Q: The target is the HicB-like antitoxin of toxin-antitoxin system domain-containing protein from Microgenomates group.
Target sequence: MDTRVHSYRVIIEKESQKKGFVYVAYAPTLGISDFGKTIDEAVKNIEKAIKLFLETLIELKKPIPDPDSDEYFVTTSKVKILSSAV
Starting nanobody, numbered sequentially along the chain: QVQLQESGGGLVQAGDSLRLSCAASGRTFYLNNMGWFRQAPGKEREFVAASGVVDLIADSVKGRFTISRNNAKNTVYLQMNSLKPEDTAVYYCVAAGNILLLYLQLPGRLEYWGQGTQVTVSS

The two are predicted to dock like this:
Amino acid sequence: MDTRVHSYRVIIEKESQKKGFVYVAYAPTLGISDFGKTIDEAVKNIEKAIKLFLETLIELKKPIPDPDSDEYFVTTSKVKILSSAV
Amino acid sequence: QVQLQESGGGLVQAGDSLRLSCAASGRTFYLNNMGWFRQAPGKEREFVAASGVVDLIADSVKGRFTISRNNAKNTVYLQMNSLKPEDTAVYYCVAAGNILLLYLQLPGRLEYWGQGTQVTVSS
């Protein structure tokens, strides 16, 4: 029986909390997120969540989303604009 | 952070319908899963329905309740038809990072809960 690695993109952002912050890990293709106090913890947590999510969908006989491509690049663009106070 | 506002609860007769609404405000880009739990007096909170990449509904209300959403408004709806006295409960809206933890009724770490809305179904 073949084992296939299913790759899903994860975006990690620092999220402010009432006391400090956490790192939120979000898998947009699966629509699931988790978090950790460190990036490594957040990555481990979302990986476990992805596995459970896929295994549960298979058990429920629901289709799993297609894997993401391995080639993916992210950056931040900073632009200045006029803004209004809101 | 994330705030959830339920509406639509009330007192109805058995056989009636109600539609609950829950609007989320705040930063929610990673909280794509919204749903409903309910808690009857003296009982544990139980899963009712949730909407995300998939929609899931509890067996106890399947066929009577349906879940839908308006993503542009970050709002989830619970349509409750053929209400029974045993549906009497406080209904809580939830927004979560993982719909399957809600479905499996397992603790999640990215969960936000509303204050609840009372639904009372009289005989």
Every structure and ranking discussed here is a model's prediction, not a laboratory measurement. Take R27K/L56Y/R109L first, with one mutation in each of CDR1, CDR2 and CDR3. How does it compare with the starting design?

A: It ranks lower, so the starting design remains the running best. There, the binder's Arg27 forms salt bridges with the target's Glu13 and Glu15, Leu56 rests on the target's Lys62, and Arg109 pairs with the target's Asp34 while lying against Phe35. The new side chains have no reliable modelled pose. Lysine keeps the positive charge at 27, but leucine cannot keep it at 109, so a lost salt bridge to Asp34 is a plausible part of the problem. The three mutations are not separated.

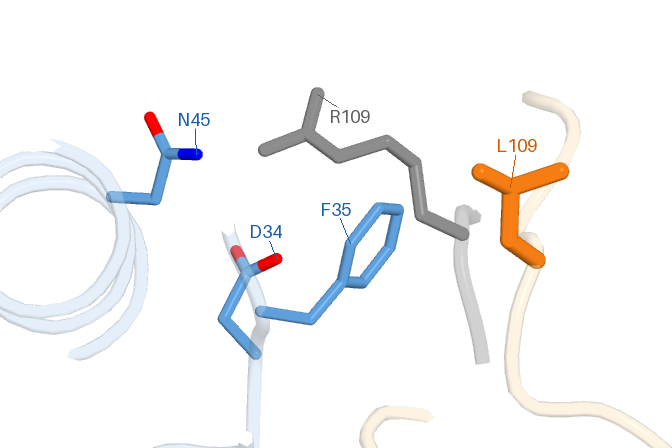
R109L in close-up, with the old side chain in gray, the new one in orange and the target's Asp34, Phe35 and Asn45 in blue. In every panel, a dashed line is a polar contact in that particular model; the discussion ignores those that don't recur across predictions.

Q: What about R27F/Y103N/R109Y, which changes CDR1 once and CDR3 twice?

A: This design is expected to hurt, and nothing is carried forward. Besides the two arginines, it replaces the binder's Tyr103, which packs against the target's Leu60. Again the variant's contacts cannot be read with confidence. Neither phenylalanine nor tyrosine carries a positive charge, so the salt bridges to the target's Glu13, Glu15 and Asp34 would probably go, though the share of each mutation is unknown.

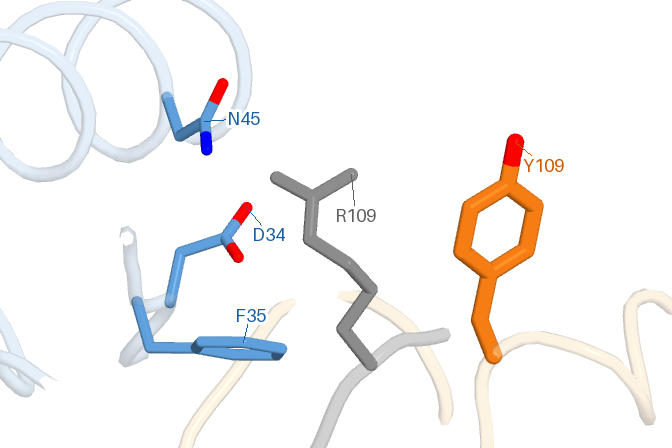
R109Y laid onto the earlier design's pose, near the target's Asp34, Phe35 and Asn45.

Q: Now R27K/F29Y/V53Y, with two mutations in CDR1 and one in CDR2?

A: Together these are computed to be favorable, and all three are carried forward into a new running best. Lys27 keeps the salt bridges to the target's Glu13 and Glu15. Phe29 only packed, on Glu13 and Tyr26; Tyr29 still lies on Tyr26 and adds a hydrogen bond to Glu13, plus one from its own backbone to Tyr26. At 53, valine touched the target's Leu30, whereas tyrosine reaches Phe53, Leu57 and Pro65 and hydrogen-bonds to the backbone of Pro63. The binder's unchanged Arg109 also gains a hydrogen bond to the backbone of Phe35. Tyrosine's added polar group may help at 29, but no variant isolates it.

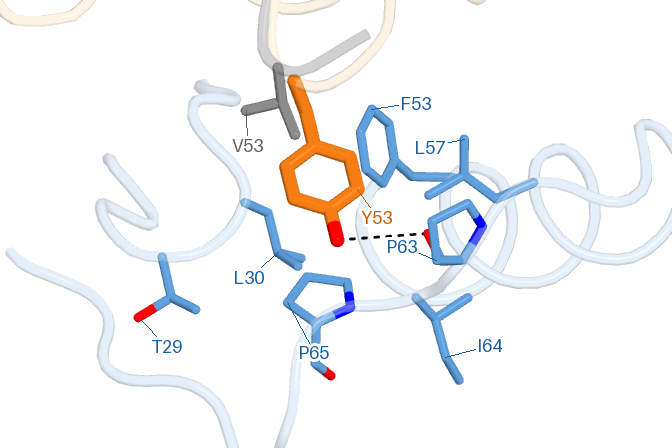
V53Y in close-up, with the target's Leu30, Phe53, Leu57, Pro63 and Pro65 among the residues drawn.

Q: From that running best, what does V54I/R109L/L110Q do in CDR2 and CDR3?

A: It ranks lower, and the running best stands. Ile54 keeps valine's contacts with the target's Leu57 and Lys62. Leu109, however, has no steady contact, so the salt bridge to Asp34 and the hydrogen bond to the backbone of Phe35 both vanish. Leu110 packed on Ser33, Asp34 and Phe35; Gln110 keeps only Phe35. The binder's Tyr30 also loses the target's Glu15, Val24 and Tyr26. Losing the charge at 109 is a likely contributor, alongside the more polar residue at 110.

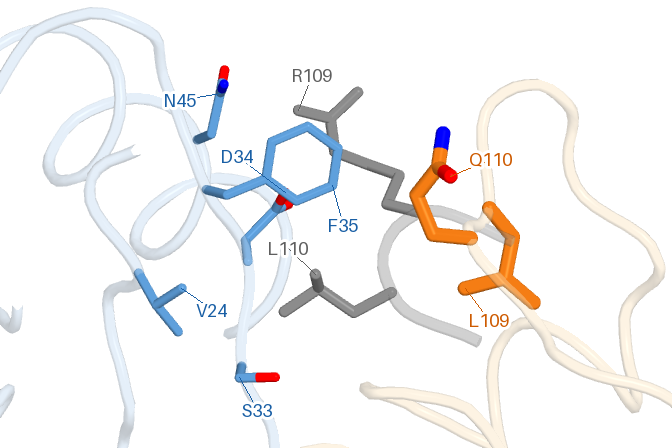
R109L and L110Q in close-up, beside the target's Ser33, Asp34 and Phe35.

Q: And the CDR1 pair Y30P/N33Q?

A: The pair is computed to be unfavorable and is dropped. Tyr30 packs on the target's Glu15, Val24, Tyr26 and Ser33, and its backbone hydrogen-bonds to Ser33. Pro30 touches only Tyr26 and Ser33, without that bond. Gln33 still hydrogen-bonds to the backbone of the target's Gly31, as asparagine did, and also packs on it. The binder's Tyr29 loses its hydrogen bond to Glu13. Proline's smaller, non-aromatic side chain probably covers this strand surface less well.

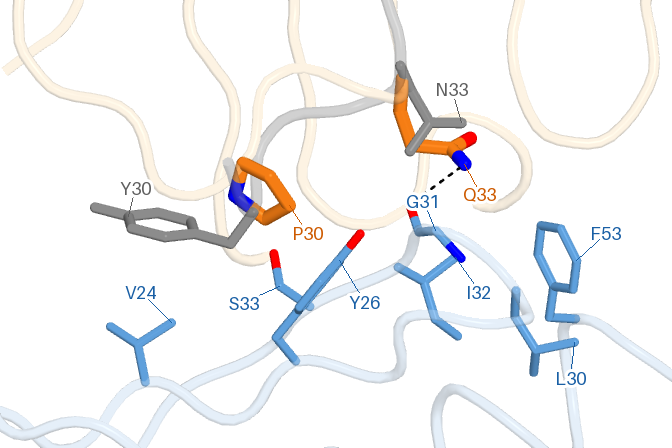
Y30P and N33Q in close-up, with the target's Val24, Tyr26, Gly31 and Ser33 among the residues drawn.

Q: Next, Y30F/N32T/G97I, two mutations in CDR1 and one in CDR3?

A: This one ranks lower as well, leaving the running best unchanged. Phe30 has no steady contact in the model, although tyrosine held four target residues there. Thr32 gives up asparagine's hydrogen bond to the target's Tyr26 and makes one to the backbone of Gly31. Ile97 preserves glycine's backbone pairing with Ser33 and adds packing on Ser33, Asp34 and Phe35, while the neighboring Leu110 loses Ser33 and Asp34. Isoleucine's bulk may crowd that leucine, but the mutations' effects cannot be separated.

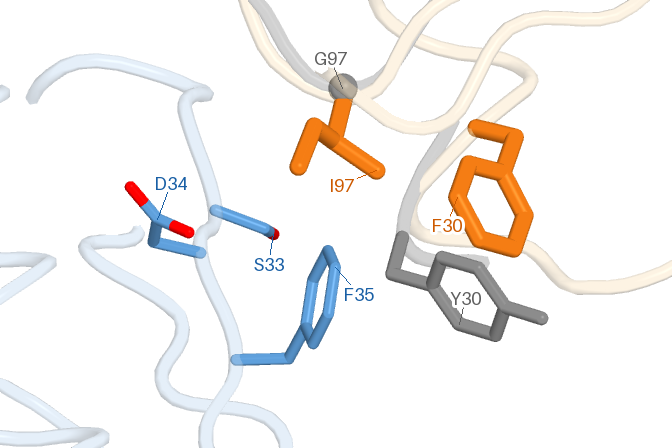
Y30F and G97I, with the old binder laid onto the new pose, near the target's Ser33, Asp34 and Phe35.

Q: How does Y30F/D55L/N98Y fare, with one mutation in each CDR?

A: It is expected to hurt, so none of it is kept. In the running best, Tyr30 covers its strand residues, Asp55 only grazes the target's Lys62, and Asn98 packs on Ile32. The variant has no dependable pose, so the contacts do not explain the result. Leucine does remove a negative charge near Lys62, but that contact was slight to begin with.

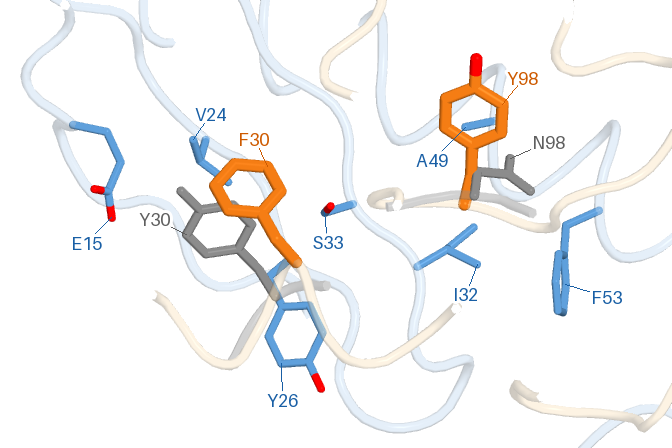
Y30F and N98Y laid onto the earlier design's pose, with the target's Glu15, Tyr26, Ile32 and Ser33 among the residues drawn.

Q: Then Y30F/D55H/R109K, again spread over the three CDRs?

A: The drop is large: this design ranks far lower, and the running best stays. It alters Tyr30, the lightly placed Asp55, and Arg109 with its salt bridge to the target's Asp34. Lysine retains a positive charge, so charge loss at 109 cannot be the explanation. With no trustworthy pose for the variant, the cause stays open.

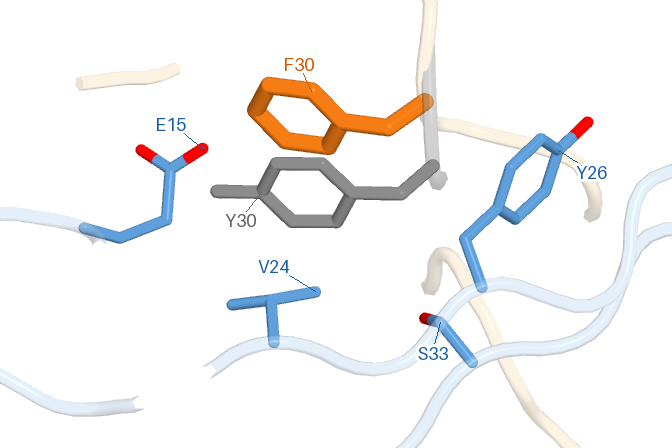
Y30F laid onto the earlier design's pose, facing the target's Glu15, Val24, Tyr26 and Ser33.

Q: What of V54L/L56I/L110P, two mutations in CDR2 and one in CDR3?

A: These are computed to be unfavorable together, and the running best holds. Leu54 keeps the target's Lys62 but loses Leu57. Ile56 loses a slight touch on Leu60. Pro110 has no steady contact, where leucine packed on Ser33, Asp34 and Phe35. As with L110Q, the binder's Tyr30 loses Glu15, Val24 and Tyr26. Proline's smaller side chain may leave the spot at 110 unfilled.

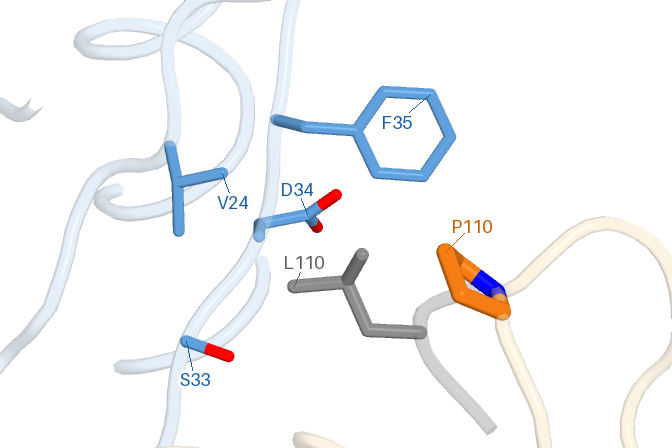
L110P in close-up, beside the target's Val24, Ser33, Asp34 and Phe35.

Q: How about K27H/Y29I/N98V, with two mutations in CDR1 and one in CDR3?

A: It ranks far lower and is not carried forward. Lys27 holds salt bridges to the target's Glu13 and Glu15, Tyr29 hydrogen-bonds to Glu13 and packs on Tyr26, and Asn98 lies on Ile32. The replacements cannot be placed confidently. Isoleucine's side chain cannot hydrogen-bond to Glu13, and histidine is usually less charged than lysine, so a weaker hold on the acidic patch is a reasonable guess.

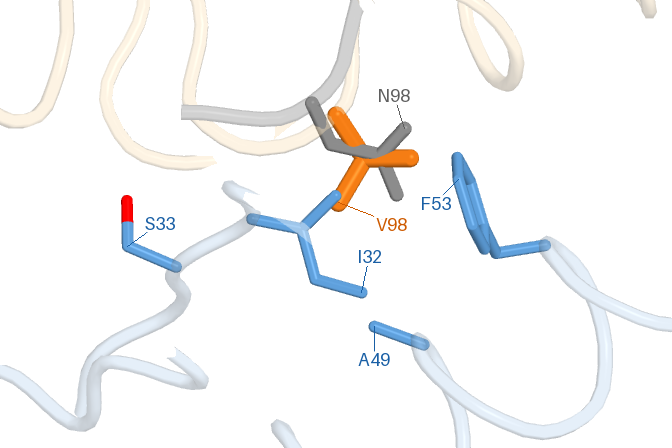
N98V in close-up, near the target's Ile32, Ser33, Ala49 and Phe53.

Q: Consider Y53V/L100V/Q105G, one mutation in CDR2 and two in CDR3?

A: This combination ranks higher and becomes the running best, carrying all three mutations forward. Val53 returns to the target's Leu30, giving up tyrosine's contacts with Phe53, Leu57 and Pro65 and its hydrogen bond to the backbone of Pro63. Val100 keeps leucine's contacts with Phe53 and Thr56 and adds Leu52. Position 105 has no steady contact before or after. Elsewhere, the binder's Leu56 gains Lys62 and Ile99 gains Phe53, while Val54 loses Lys62 and Arg109 loses its bond to the backbone of Phe35. The compact valine at 100 may suit this helix surface, though its effect is not isolated.

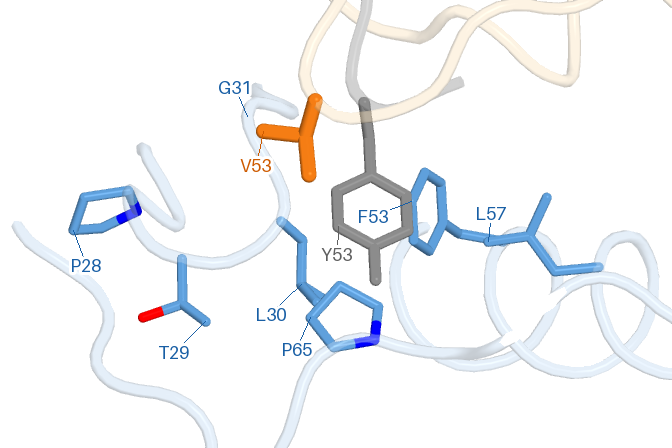
Y53V in close-up, with the target's Leu30, Phe53, Leu57 and Pro65 among the residues drawn.

Q: From there, D55Y/G97S/L104P, one mutation in CDR2 and two in CDR3?

A: It is expected to hurt badly, and the running best stays put. Tyr55 only skims the target's Lys62, much as aspartate did. Ser97 keeps the backbone pairing with Ser33 and packs on it. Pro104 loses leucine's contact with Leu52, and the unchanged Leu110 loses Ser33, Asp34 and Phe35. Asn98 gains a hydrogen bond to the backbone of Ala49, evidently not enough to compensate. Less greasy contact is the likeliest theme.

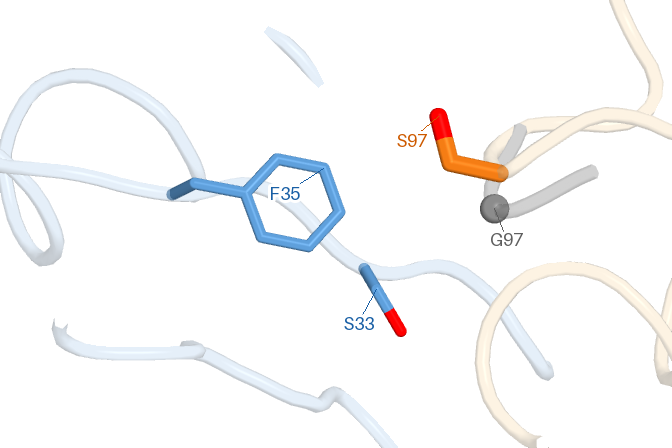
G97S in close-up, beside the target's Ser33 and Phe35.

Q: And L56Y/V100I, one mutation in CDR2 and one in CDR3?

A: The pair ranks far lower and is set aside. Tyr56 trades leucine's contact with the target's Lys62 for one with Leu60. Ile100 keeps Thr56 but loses Leu52 and Phe53, which Val100 also covered. The larger side chains may fit this helix surface less well, but the two changes are not separated.

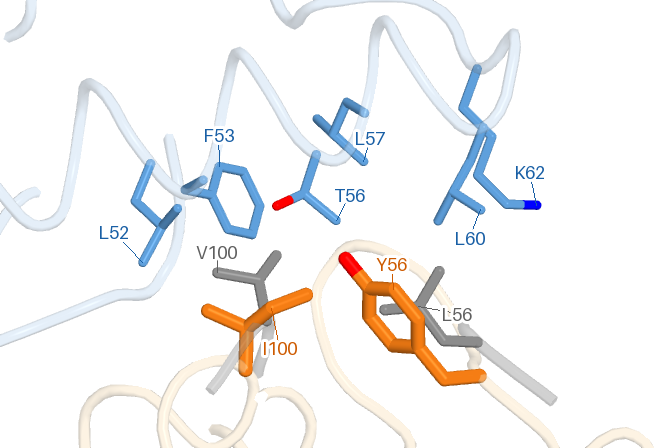
L56Y and V100I in close-up, with the target's Leu52, Phe53, Thr56, Leu60 and Lys62 among the residues drawn.

Q: What happens with Y29L/Y30D/Y103I, two mutations in CDR1 and one in CDR3?

A: This design is computed to be strongly unfavorable, so all three tyrosines remain. Leu29 loses the hydrogen bond to the target's Glu13 and just brushes Tyr26. Asp30 keeps only faint touches on Tyr26 and Ser33, and Ile103 loses Leu60. New contacts from Val54 to Lys62 and Leu101 to Leu52 are offset by losses from Ile99 to Phe53 and Val100 to Leu52. Placing a negative aspartate near the target's acidic Glu13 and Glu15 probably adds repulsion.

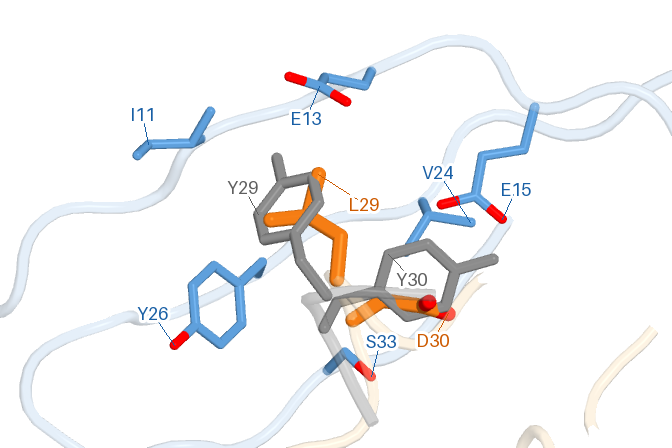
Y29L and Y30D in close-up, with the target's Glu13, Glu15, Val24, Tyr26 and Ser33 among the residues drawn.

Q: Now L31I/E111V, one mutation in CDR1 and one in CDR3?

A: It ranks higher, and both mutations are carried forward into a new running best. Neither position has a steady target contact before or after. The one gain is elsewhere: the binder's Arg109 regains a hydrogen bond to the backbone of the target's Phe35. Any benefit is presumably indirect, and the contacts explain little of it.

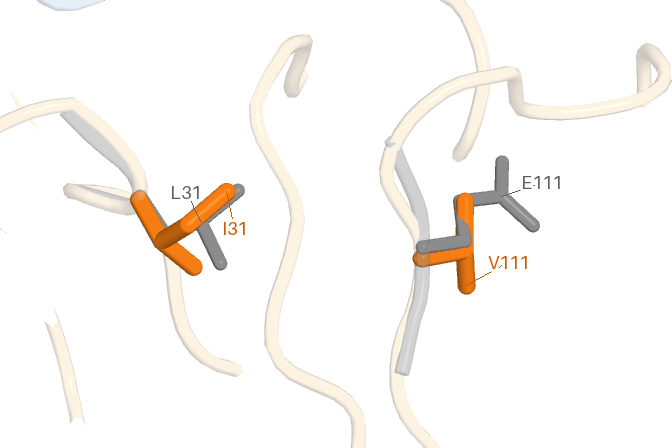
L31I and E111V in close-up, with no target residue near enough to be drawn.

Q: Does Y29F/V100I/L104R change the picture, with one mutation in CDR1 and two in CDR3?

A: It ranks lower, and the running best is unchanged. Phe29 still packs on the target's Glu13 and Tyr26 but loses tyrosine's hydrogen bond to Glu13. Ile100 keeps Leu52, Phe53 and Thr56 here. Arg104 even adds a salt bridge to Glu59 and a hydrogen bond to Thr56, while staying on Leu52. Asp55 gains a backbone hydrogen bond to Lys62 and Asn98 gains Ile32, but Val54 and Ile99 both lose Phe53. The missing bond at 29 may matter; overall, the contacts do not clearly account for the ranking.

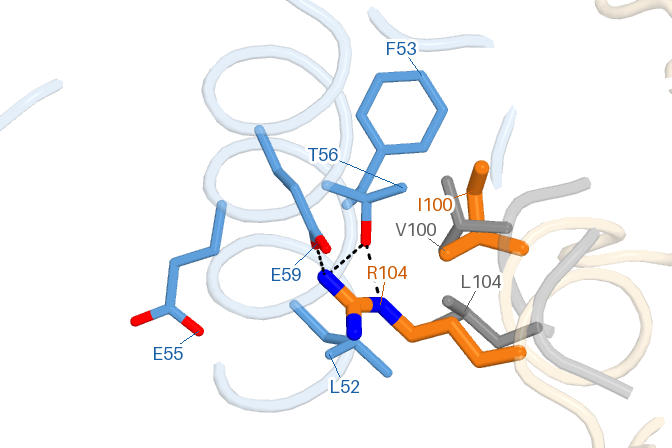
V100I and L104R in close-up, near the target's Leu52, Phe53, Thr56 and Glu59.

Q: What about the CDR3 trio G97S/Y103I/L104F?

A: It is expected to hurt by a wide margin, and nothing is kept. In the running best, Gly97 pairs backbone to backbone with the target's Ser33, Tyr103 packs on Thr56 and Leu60, and Leu104 sits on Leu52. The variant's pose is too uncertain to show which of these fail. Isoleucine does lack tyrosine's aromatic ring, a possible loss at 103.

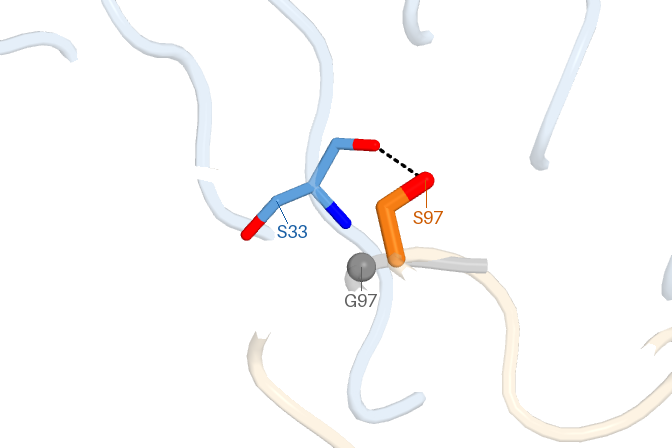
G97S in close-up, beside the target's Ser33.

Q: And Y29F/Y30S/R109Y, two mutations in CDR1 and one in CDR3?

A: This ranks far lower, so the running best survives intact. Phe29 packs on the target's Glu13, Val24 and Tyr26 but lacks the hydrogen bond to Glu13. Ser30 has no steady contact, whereas tyrosine bonded to Glu15 and Ser33 and packed on four residues. Tyr109 likewise loses everything arginine held at Asp34 and Phe35. Leu110 loses Asp34, and new contacts from Asn32 to Tyr26 and Asn98 to Ile32 do not make up the difference. A small serine and an uncharged tyrosine are poor stand-ins, plausibly, for a large aromatic and a positive charge.

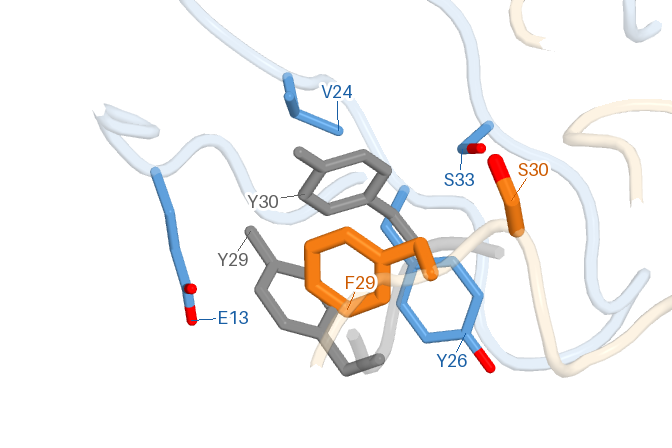
Y29F and Y30S, with the old binder laid onto the new pose, near the target's Glu13, Val24, Tyr26 and Ser33.

Q: Which design is best overall, and how does it differ from the start?

A: The best is the running best that took in L31I/E111V. Relative to the start it carries R27K, F29Y, L31I, L100V, Q105G and E111V, with position 53 back to valine. It ranks far higher than the starting design, and its modelled interface is confident.
Best design: QVQLQESGGGLVQAGDSLRLSCAASGKTYYINNMGWFRQAPGKEREFVAASGVVDLIADSVKGRFTISRNNAKNTVYLQMNSLKPEDTAVYYCVAAGNIVLLYLGLPGRLVYWGQGTQVTVSS

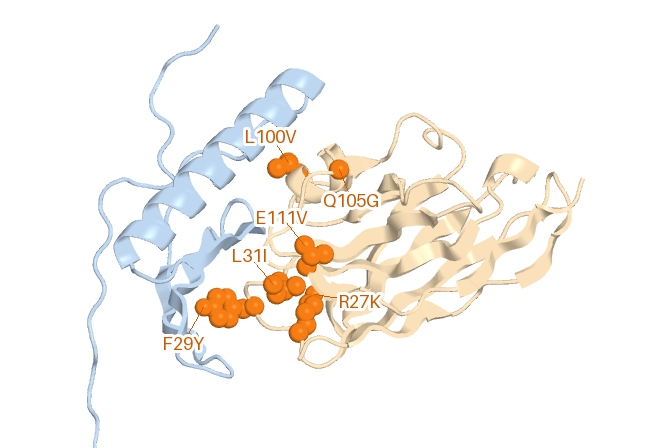
The whole final complex, with the target in pale blue, the binder in pale orange and the side chains that differ from the start as orange spheres.

Q: So what does this target want from a binder?

A: The predictions favor a positive charge opposite Asp34. Arg109 fills that role, and leucine, tyrosine and even lysine there all appear in lower-ranked designs. They also favor tyrosine at 30, lying across the strand residues Glu15, Val24, Tyr26 and Ser33; proline, phenylalanine, serine and aspartate all come with losses. Tyrosine at 29 combines packing with a hydrogen bond to Glu13, which phenylalanine, leucine and isoleucine cannot supply. Lysine at 27 suits the acidic patch in earlier poses, although it is not among the final contacts.

On the target's helices, the favored surface is greasy and closely fitted: Val100 over Leu52, Phe53 and Thr56, Tyr103 on Thr56 and Leu60, and Leu104 on Leu52. Leu110 does similar work beside Ser33, Asp34 and Phe35, and Gly97 pairs through its backbone with Ser33. Position 53 is more tolerant, since both tyrosine and valine occur in designs that rank higher.

What to avoid, then, is losing the charge at 109, shrinking the aromatic at 30, putting a negative charge near Glu13 and Glu15, or swapping Leu110 for glutamine or proline. Extra contacts alone are no guarantee, as L104R shows. Nearly all of this comes from mutations made together, so each position's share remains an inference.